Client: The target is an XRE family transcriptional regulator from Bacteroidota: MGREQKYLAKGENDHPDLGNFVHWYILEFQLKKKDIADTLQILPTTLNQYFKKRSMQFGILWRLSQAMKFNLVMAIGEHLNIPFETKVEKELRAELVEKEELIKTMEIELGVYKRIVEK

The starting nanobody, numbered sequentially rather than by an antibody scheme, is: QVQLVESGGGLVQAGGSLRLSCAASGSIFSINITGWYRQAPGKQRELVATINNGGSTKYADSVKGRFTISRDNAKNTVYLQMNSLKPEDTAVYYCRHVENYFDGSSDYWGQGTQVTVSS

Backbone model:
Amino acid sequence: MGREQKYLAKGENDHPDLGNFVHWYILEFQLKKKDIADTLQILPTTLNQYFKKRSMQFGILWRLSQAMKFNLVMAIGEHLNIPFETKVEKELRAELVEKEELIKTMEIELGVYKRIVEK
Amino acid sequence: QVQLVESGGGLVQAGGSLRLSCAASGSIFSINITGWYRQAPGKQRELVATINNGGSTKYADSVKGRFTISRDNAKNTVYLQMNSLKPEDTAVYYCRHVENYFDGSSDYWGQGTQVTVSS
């Protein structure tokens, strides 16, 4: 295991147990292992071996995400907890600022009307 | 921690409709599965419908086409719209919410809401 052991850190800095998570999701979302295995074109025994492994090839993770209809890539990305802003998030933040300015303007106008009515 | 409050149960005539709500309070983790289970007297608790945080759904065969599960992430609330109700739908309905943190998981249950469908 020489060089591979040097790069396979264990502990809090390591990636999450991917096989265990996939197994949990299949059980809790009540997916059938046979259906997942059929979609991946593998034997159910092969799928069970994936459950036992902490890591998996990215291609396998990709196909599992598709078969489960669960975005495991994004879930792992959030777990990594490194800041990342999507284009949509940036656009939504800009829209929020614009709407906040509009609300302030409307509140000022409402205050003016309220003073007129009270007089 | 997460607390779940079910509401919307009651007495309804066969063919009628009810909408159940499961409002979650507290800190909600992004990887979650929320579902409705039901238990009639003398029977085992059974899955009715589930929805994950991304909106993917699963239904028991006995309710497909009649029940719809949905979620409102802004309100942290999951709904079960029950149409074309039958006397065999009579049960206590429980909301279940599970979260997975990769290195741990949590399992939460509501106290249940009674649904009674009369002939």
């Amino acid at each position: 295991m020489g060089r591979e052991q040097k790069y396979l850190a264990k502990g809090e800095n390591d990636h999450p147990d991917l096989g265990n998570f996939v197994h949990w999701y299949i059980l809790e979302f009540q997916l059938k292992k046979k259906d997942i295995a059929d979609t991946l074109q593998i034997l159910p025994t092969t799928l069970n071996q994936y459950f036992k492994k902490r890591s998996m090839q990215f291609g396998i993770l990709w196909r599992l995400s598709q078969a489960m209809k669960f975005n495991l890539v994004m879930a792992i990305g959030e777990h990594l907890n490194i800041p990342f802003e999507t284009k949509v998030e940036k656009e939504l933040r800009a829209e929020l600022v614009e709407k906040e300015e509009l609300i302030k303007t409307m509140e000022i106008e409402l205050g003016v009307y309220k003073r007129i009515v009270e007089k | 921690q997460v607390q779940l409050v079910e509401s919307g149960g009651g007495l309804v005539q066969a063919g009628g409709s009810l909408r159940l709500s499961c409002a979650a309070s507290g800190s909600i983790f992004s990887i979650n599965i929320t579902g409705w289970y039901r238990q009639a007297p003398g029977k085992q608790r059974e899955l009715v419908a589930t929805i994950n945080n991304g909106g993917s759904t699963k239904y028991a065969d006995s309710v497909k086409g009649r029940f719809t599960i949905s979620r409102d992430n802004a309100k942290n609330t999951v709904y079960l719209q029950m149409n074309s109700l039958k006397p065999e739908d009579t049960a206590v309905y429980y909301c279940r919410h599970v979260e997975n943190y990769f290195d741990g998981s949590s399992d939460y249950w509501g106290q249940g809401t009674q649904v009674t469908v009369s002939s």

Consultant: All the structures and outcomes here are computed predictions, with no experimental check.

Client: What happens in trial 1, with T57R, R96P and S105D in the binder?

Consultant: Predicted affinity is much lower, so the starting design remains the current lead. No reliable binding arrangement emerges. Proline cannot reproduce the salt bridge from binder Arg96 to target Glu28, a plausible cause, though the other replacements may contribute.

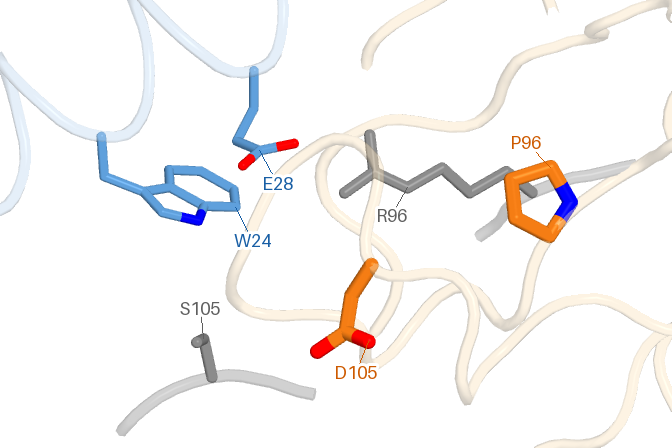
S105D and R96P are overlaid on the earlier pose near target Trp24 and Glu28, with old side chains gray, new ones orange and target residues blue. Dashes in these pictures mark polar contacts in a single prediction; only those that persist from model to model count as bonds in the text.

Client: And trial 2, with T50I and D103Y?

Consultant: The calculation favors this pair, which goes into the current lead. Binder Ile50 keeps threonine's contact with target Phe29 and adds Gln30. Binder Tyr103 rests against target His79, where aspartate had no stable partner, and binder Ile31 gains target Trp24. Both new side chains offer more nonpolar surface, so either could be helping.

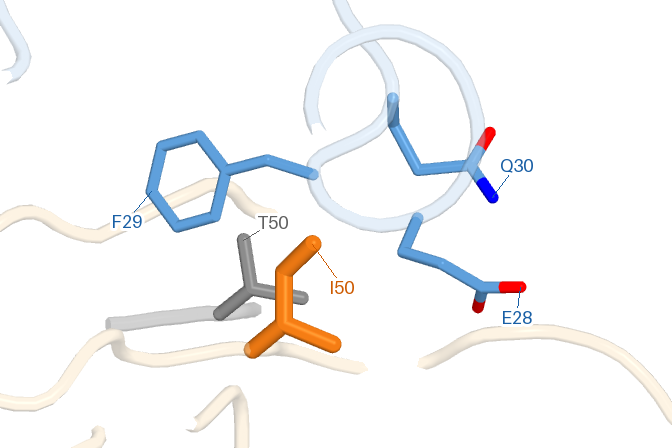
T50I is shown with target Glu28, Phe29 and Gln30.

Client: Trial 3 combines I51L, Y101N and F102Y. How does it fare?

Consultant: It is strongly disfavored, and the binder cannot be placed with confidence. Binder Ile51 and Tyr101 only graze the target, but Phe102 nestles among target Pro16, Phe21, Ala75, Ile76 and His79. An added hydroxyl may suit that largely nonpolar pocket poorly.

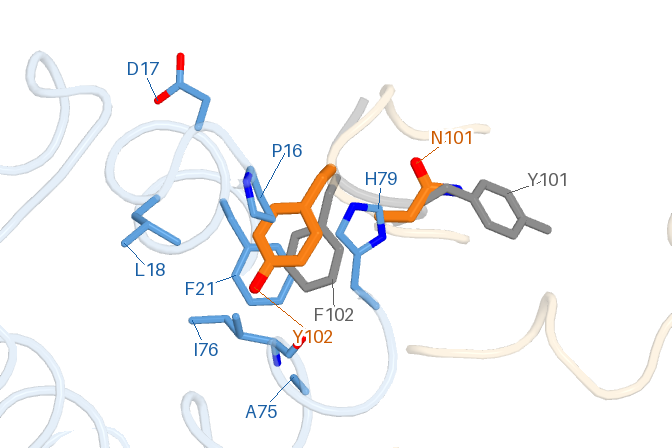
F102Y and Y101N are overlaid on the earlier pose near target Pro16, Phe21 and His79.

Client: What about N52T and T57E in trial 4?

Consultant: Predicted affinity is lower. Binder Thr52 still touches target Phe29 but lacks asparagine's hydrogen bond to target Tyr25, perhaps because its polar group has less reach. Binder position 57 stays peripheral, while Ile31 loses target Ala75.

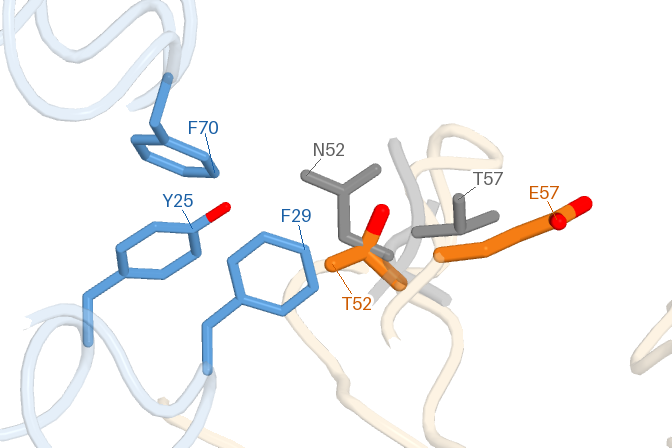
N52T and T57E appear beside target Tyr25, Phe29 and Phe70.

Client: Does trial 5, V98I with N100I, change things?

Consultant: It is heavily disfavored, with no dependable complex. In the current lead, binder Val98 meets target Trp24 and Glu28, and binder Asn100 meets target Phe21 and Trp24. Two branched isoleucines might crowd that tryptophan despite matching its nonpolar character.

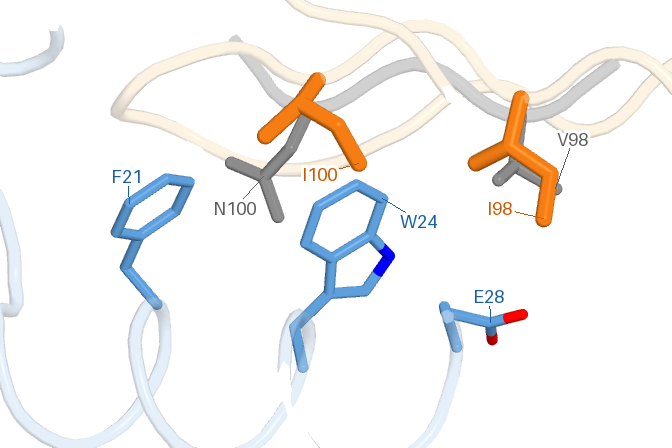
N100I and V98I are superimposed on the earlier pose by target Phe21, Trp24 and Glu28.

Client: Trial 6 brings K58P and R96Q. What follows?

Consultant: Predicted affinity falls sharply, and the pose is uncertain. Neutral glutamine cannot replace binder Arg96's charge pairing with target Glu28. Proline removes the binder lysine lying along target Phe29 and Gln30, and may also distort its strand.

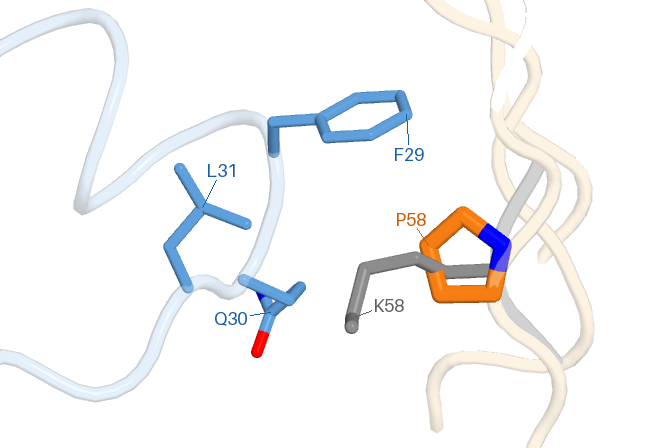
K58P is overlaid on the earlier pose near target Phe29, Gln30 and Leu31.

Client: How about trial 7, with F29S, I33T and Y103G?

Consultant: The calculation strongly disfavors it. Binder Ile33 spans target Trp24, Tyr25, Glu28 and Phe29, whereas the smaller, polar threonine only brushes the last two. Binder Gly103 gives up target His79, and the binder's own position 29 has no lasting contact either way. A new hydrogen bond from binder Ser56 to the target's Lys69 backbone apparently cannot offset the lost packing.

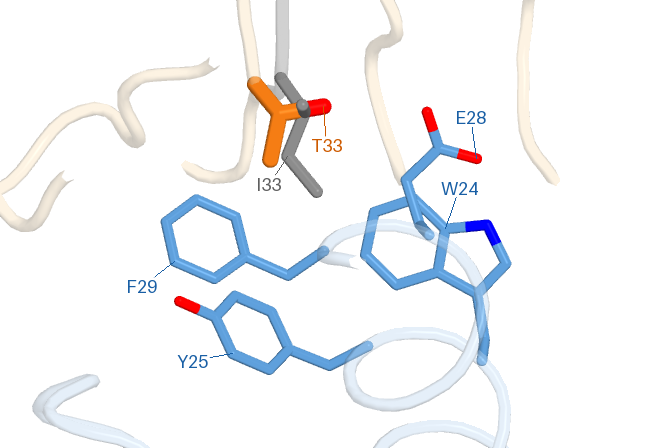
I33T is shown among target Trp24, Tyr25, Glu28 and Phe29.

Client: And I50V with I51F, in trial 8?

Consultant: Predicted affinity drops. The shorter binder Val50 keeps target Phe29 but loses Gln30, while binder Phe51 remains marginal. Binder Asn52 and Ser56 also lose target Phe29, suggesting that one or both replacements loosen this patch.

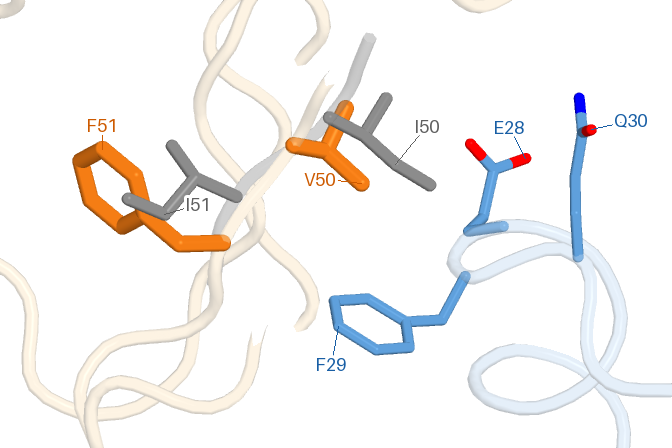
I50V and I51F appear with target Glu28, Phe29 and Gln30.

Client: What do R96Y, E99D and Y101D do in trial 9?

Consultant: They give far lower predicted affinity and no credible pose. Binder Glu99 and Tyr101 hardly engage the target, so suspicion falls on losing Arg96's bridge to target Glu28, though its effect is not isolated.

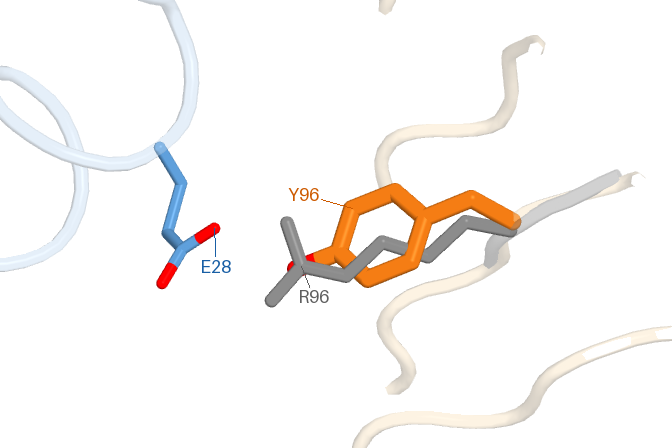
R96Y is overlaid on the earlier pose beside target Glu28.

Client: Trial 10 pairs I50E with K58F. What is the result?

Consultant: The pair is strongly disfavored, leaving the binder's placement unresolved. Both replaced residues lie against target Phe29 and Gln30. Burying a glutamate there, near the like charge of target Glu28, is probably costly.

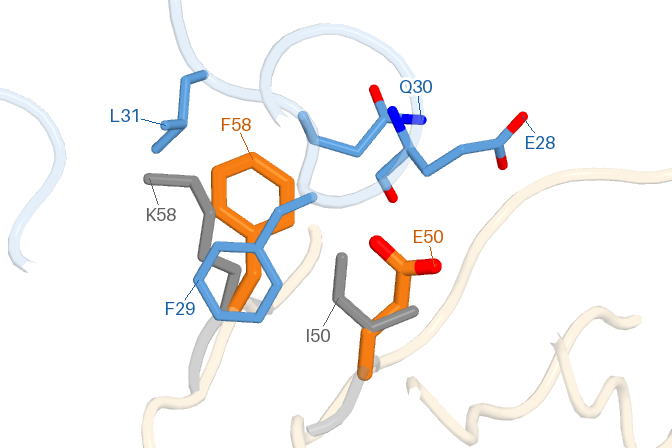
K58F and I50E are superimposed on the earlier pose near target Glu28, Phe29 and Gln30.

Client: What of trial 11, N100Y and S105D?

Consultant: Predicted affinity is much lower, and no new contacts can be trusted. Binder Asn100 sits against target Phe21 and Trp24, where tyrosine's rigid ring may fit badly. Aspartate also adds charge where binder Ser105 skims that tryptophan.

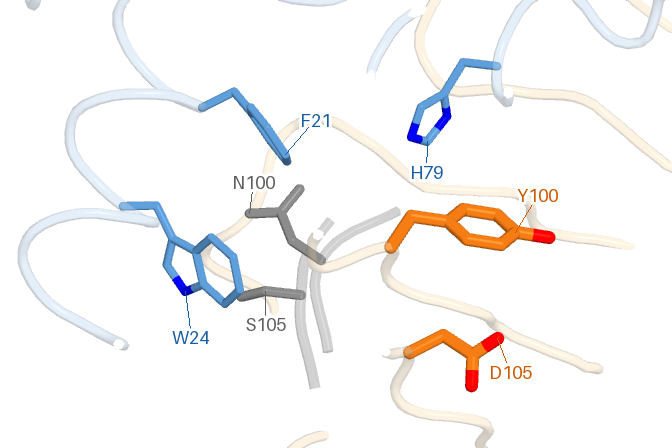
N100Y and S105D are shown with target Phe21, Trp24 and His79.

Client: And F102N with S105M in trial 12?

Consultant: The calculation disfavors them by a wide margin and finds no convincing pose. Small, polar asparagine would likely underfill binder Phe102's pocket around target Pro16, Phe21 and Ile76. Methionine's effect beside target Trp24 is unclear.

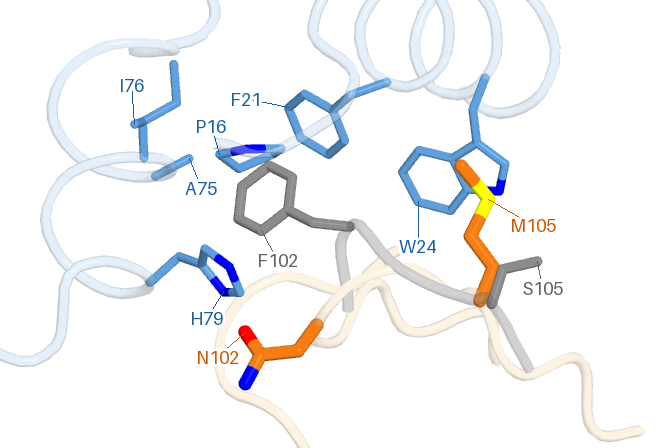
F102N and S105M are overlaid on the earlier pose near target Pro16, Phe21 and Trp24.

Client: Trial 13 has R96G and Y101V. How does it compare?

Consultant: Predicted affinity is far below the current lead's, without a reliable complex. Glycine removes the binder's salt bridge to target Glu28 and may loosen the base of CDR3. Binder Tyr101 has only a glancing contact with target His79 to lose.

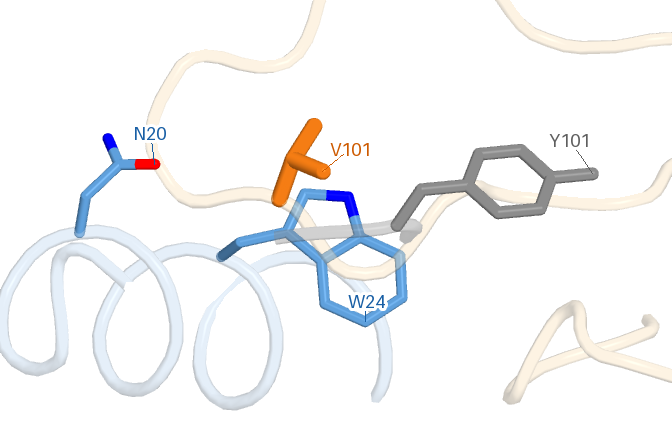
Y101V is superimposed on the earlier pose by target Asn20 and Trp24.

Client: What comes of I33L and F102M in trial 14?

Consultant: They are disfavored. Binder Met102 keeps phenylalanine's partners, but Leu33 loses target Tyr25. Meanwhile, binder Tyr101 gains a backbone hydrogen bond to target His79, and binder Tyr103 reaches target His15 and Pro16. The contacts alone do not explain the decline; side-chain shape may matter.

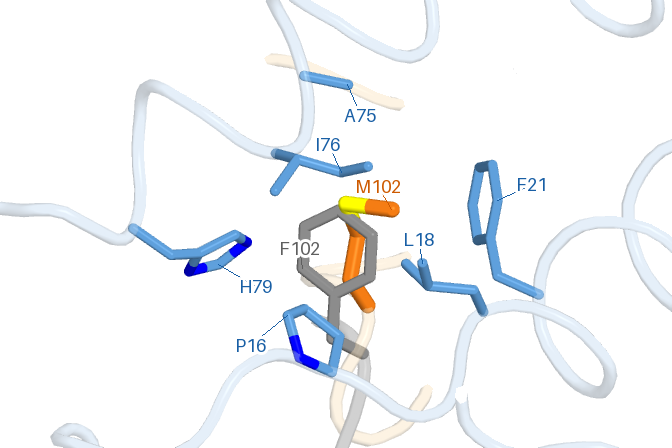
F102M appears among target Pro16, Phe21, Ala75, Ile76 and His79.

Client: How about N52H and N100S, in trial 15?

Consultant: Predicted affinity drops steeply, and the arrangement is uncertain. Histidine may miss binder Asn52's hydrogen bond to target Tyr25, while serine offers target Phe21 and Trp24 less surface than binder Asn100 does.

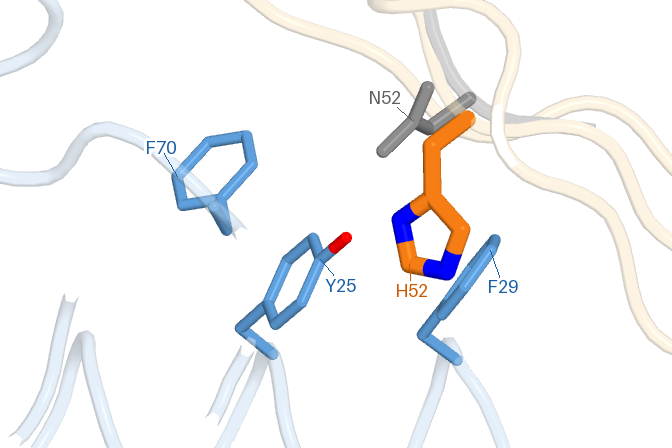
N52H is overlaid on the earlier pose near target Tyr25, Phe29 and Phe70.

Client: Trial 16 uses I31M and F102K. What happens?

Consultant: It is heavily disfavored, with no trustworthy pose. Lysine would bring a charge into binder Phe102's mostly nonpolar pocket. Methionine may also disturb the fit that binder Ile31 has against target Phe21, Trp24 and Ala75.

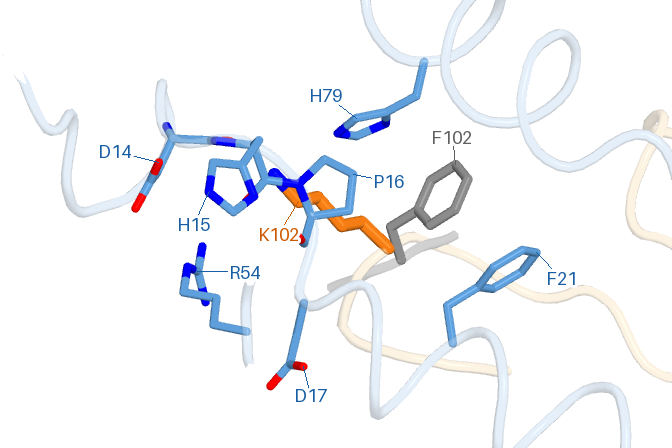
F102K is superimposed on the earlier pose by target Pro16, Phe21 and His79.

Client: And trial 17, with I31M, F102V and Y103T?

Consultant: Much lower predicted affinity results. Binder Val102 retains only target Pro16 from the pocket, and binder Thr103 loses target His79. Binder Met31 keeps target Ala75 but trades Phe21 and Trp24 for Phe70. The smaller CDR3 side chains seem unable to cover this surface.

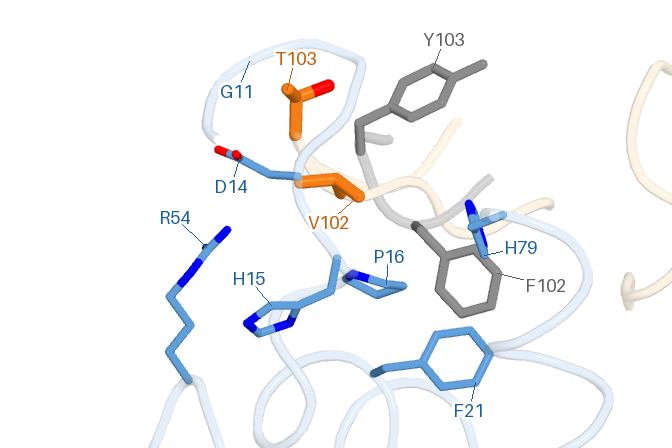
F102V and Y103T are shown near target Pro16, Phe21 and His79.

Client: What about I50L, N100R and Y101H in trial 18?

Consultant: Predicted affinity is higher, making this the current lead. Binder Arg100 keeps asparagine's contacts with target Phe21 and Trp24, and adds packing and a hydrogen bond with target Asn20. Its flexible stem and polar tip may explain the gain, though the replacements are not separated. Binder Leu50 still meets target Phe29 and Gln30, and binder His101 stays peripheral. Binder Phe102 exchanges target Phe21, Ala75 and Ile76 for Asp14 and His15, while binder Ser105 settles against target Trp24.

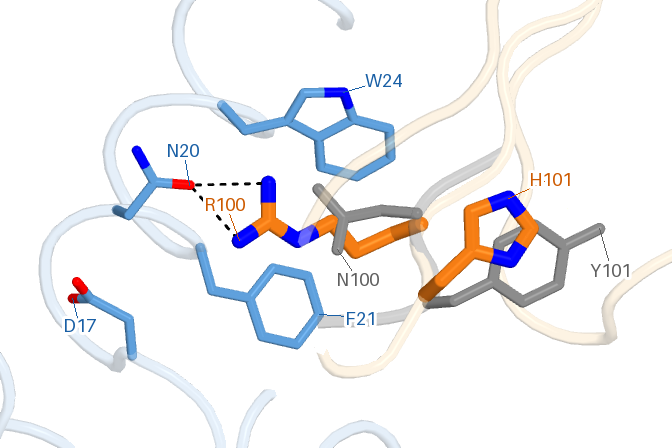
N100R and Y101H appear with target Asp17, Asn20, Phe21 and Trp24.

Client: Which design comes out best overall?

Consultant: The one from trial 18, which differs from the start by T50L, N100R, Y101H and D103Y. Its predicted affinity is higher than the starting design's, with moderate confidence in the modelled interface. Its sequence is: QVQLVESGGGLVQAGGSLRLSCAASGSIFSINITGWYRQAPGKQRELVALINNGGSTKYADSVKGRFTISRDNAKNTVYLQMNSLKPEDTAVYYCRHVERHFYGSSDYWGQGTQVTVSS

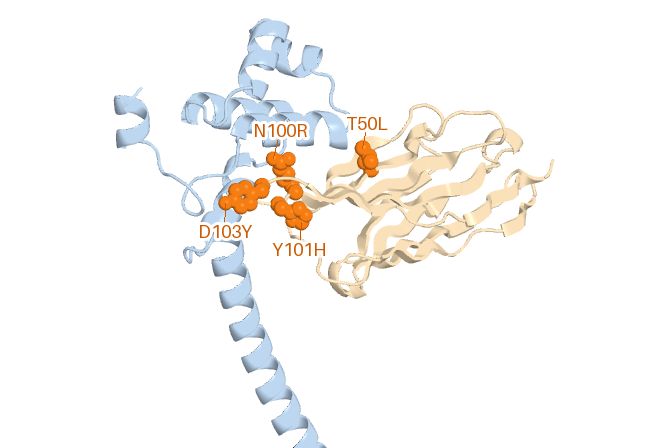
The whole final complex shows the target in pale blue and the binder in pale orange, with side chains changed from the start as orange spheres.

Client: So what does this target want from a binder?

Consultant: The predictions favor nonpolar cover over the target's helical aromatics, Phe21, Trp24, Tyr25 and Phe29, supplied by binder Ile31, Ile33, Val98 and isoleucine or leucine at 50. They also favor binder Phe102 beside target Pro16 and His79. Around that packing, the preferred polar links run from binder Arg96 to target Glu28, binder Asn52 to target Tyr25, and binder Arg100 to target Asn20.

The calculation disfavors binders that lose Arg96, put lysine or a small residue at 102, shrink Ile33, or place glutamate at 50. Even similar substitutes at 33, 52, 98 and 102 appear only in disfavored designs. Because every trial combines replacements, these preferences for individual positions remain inferences.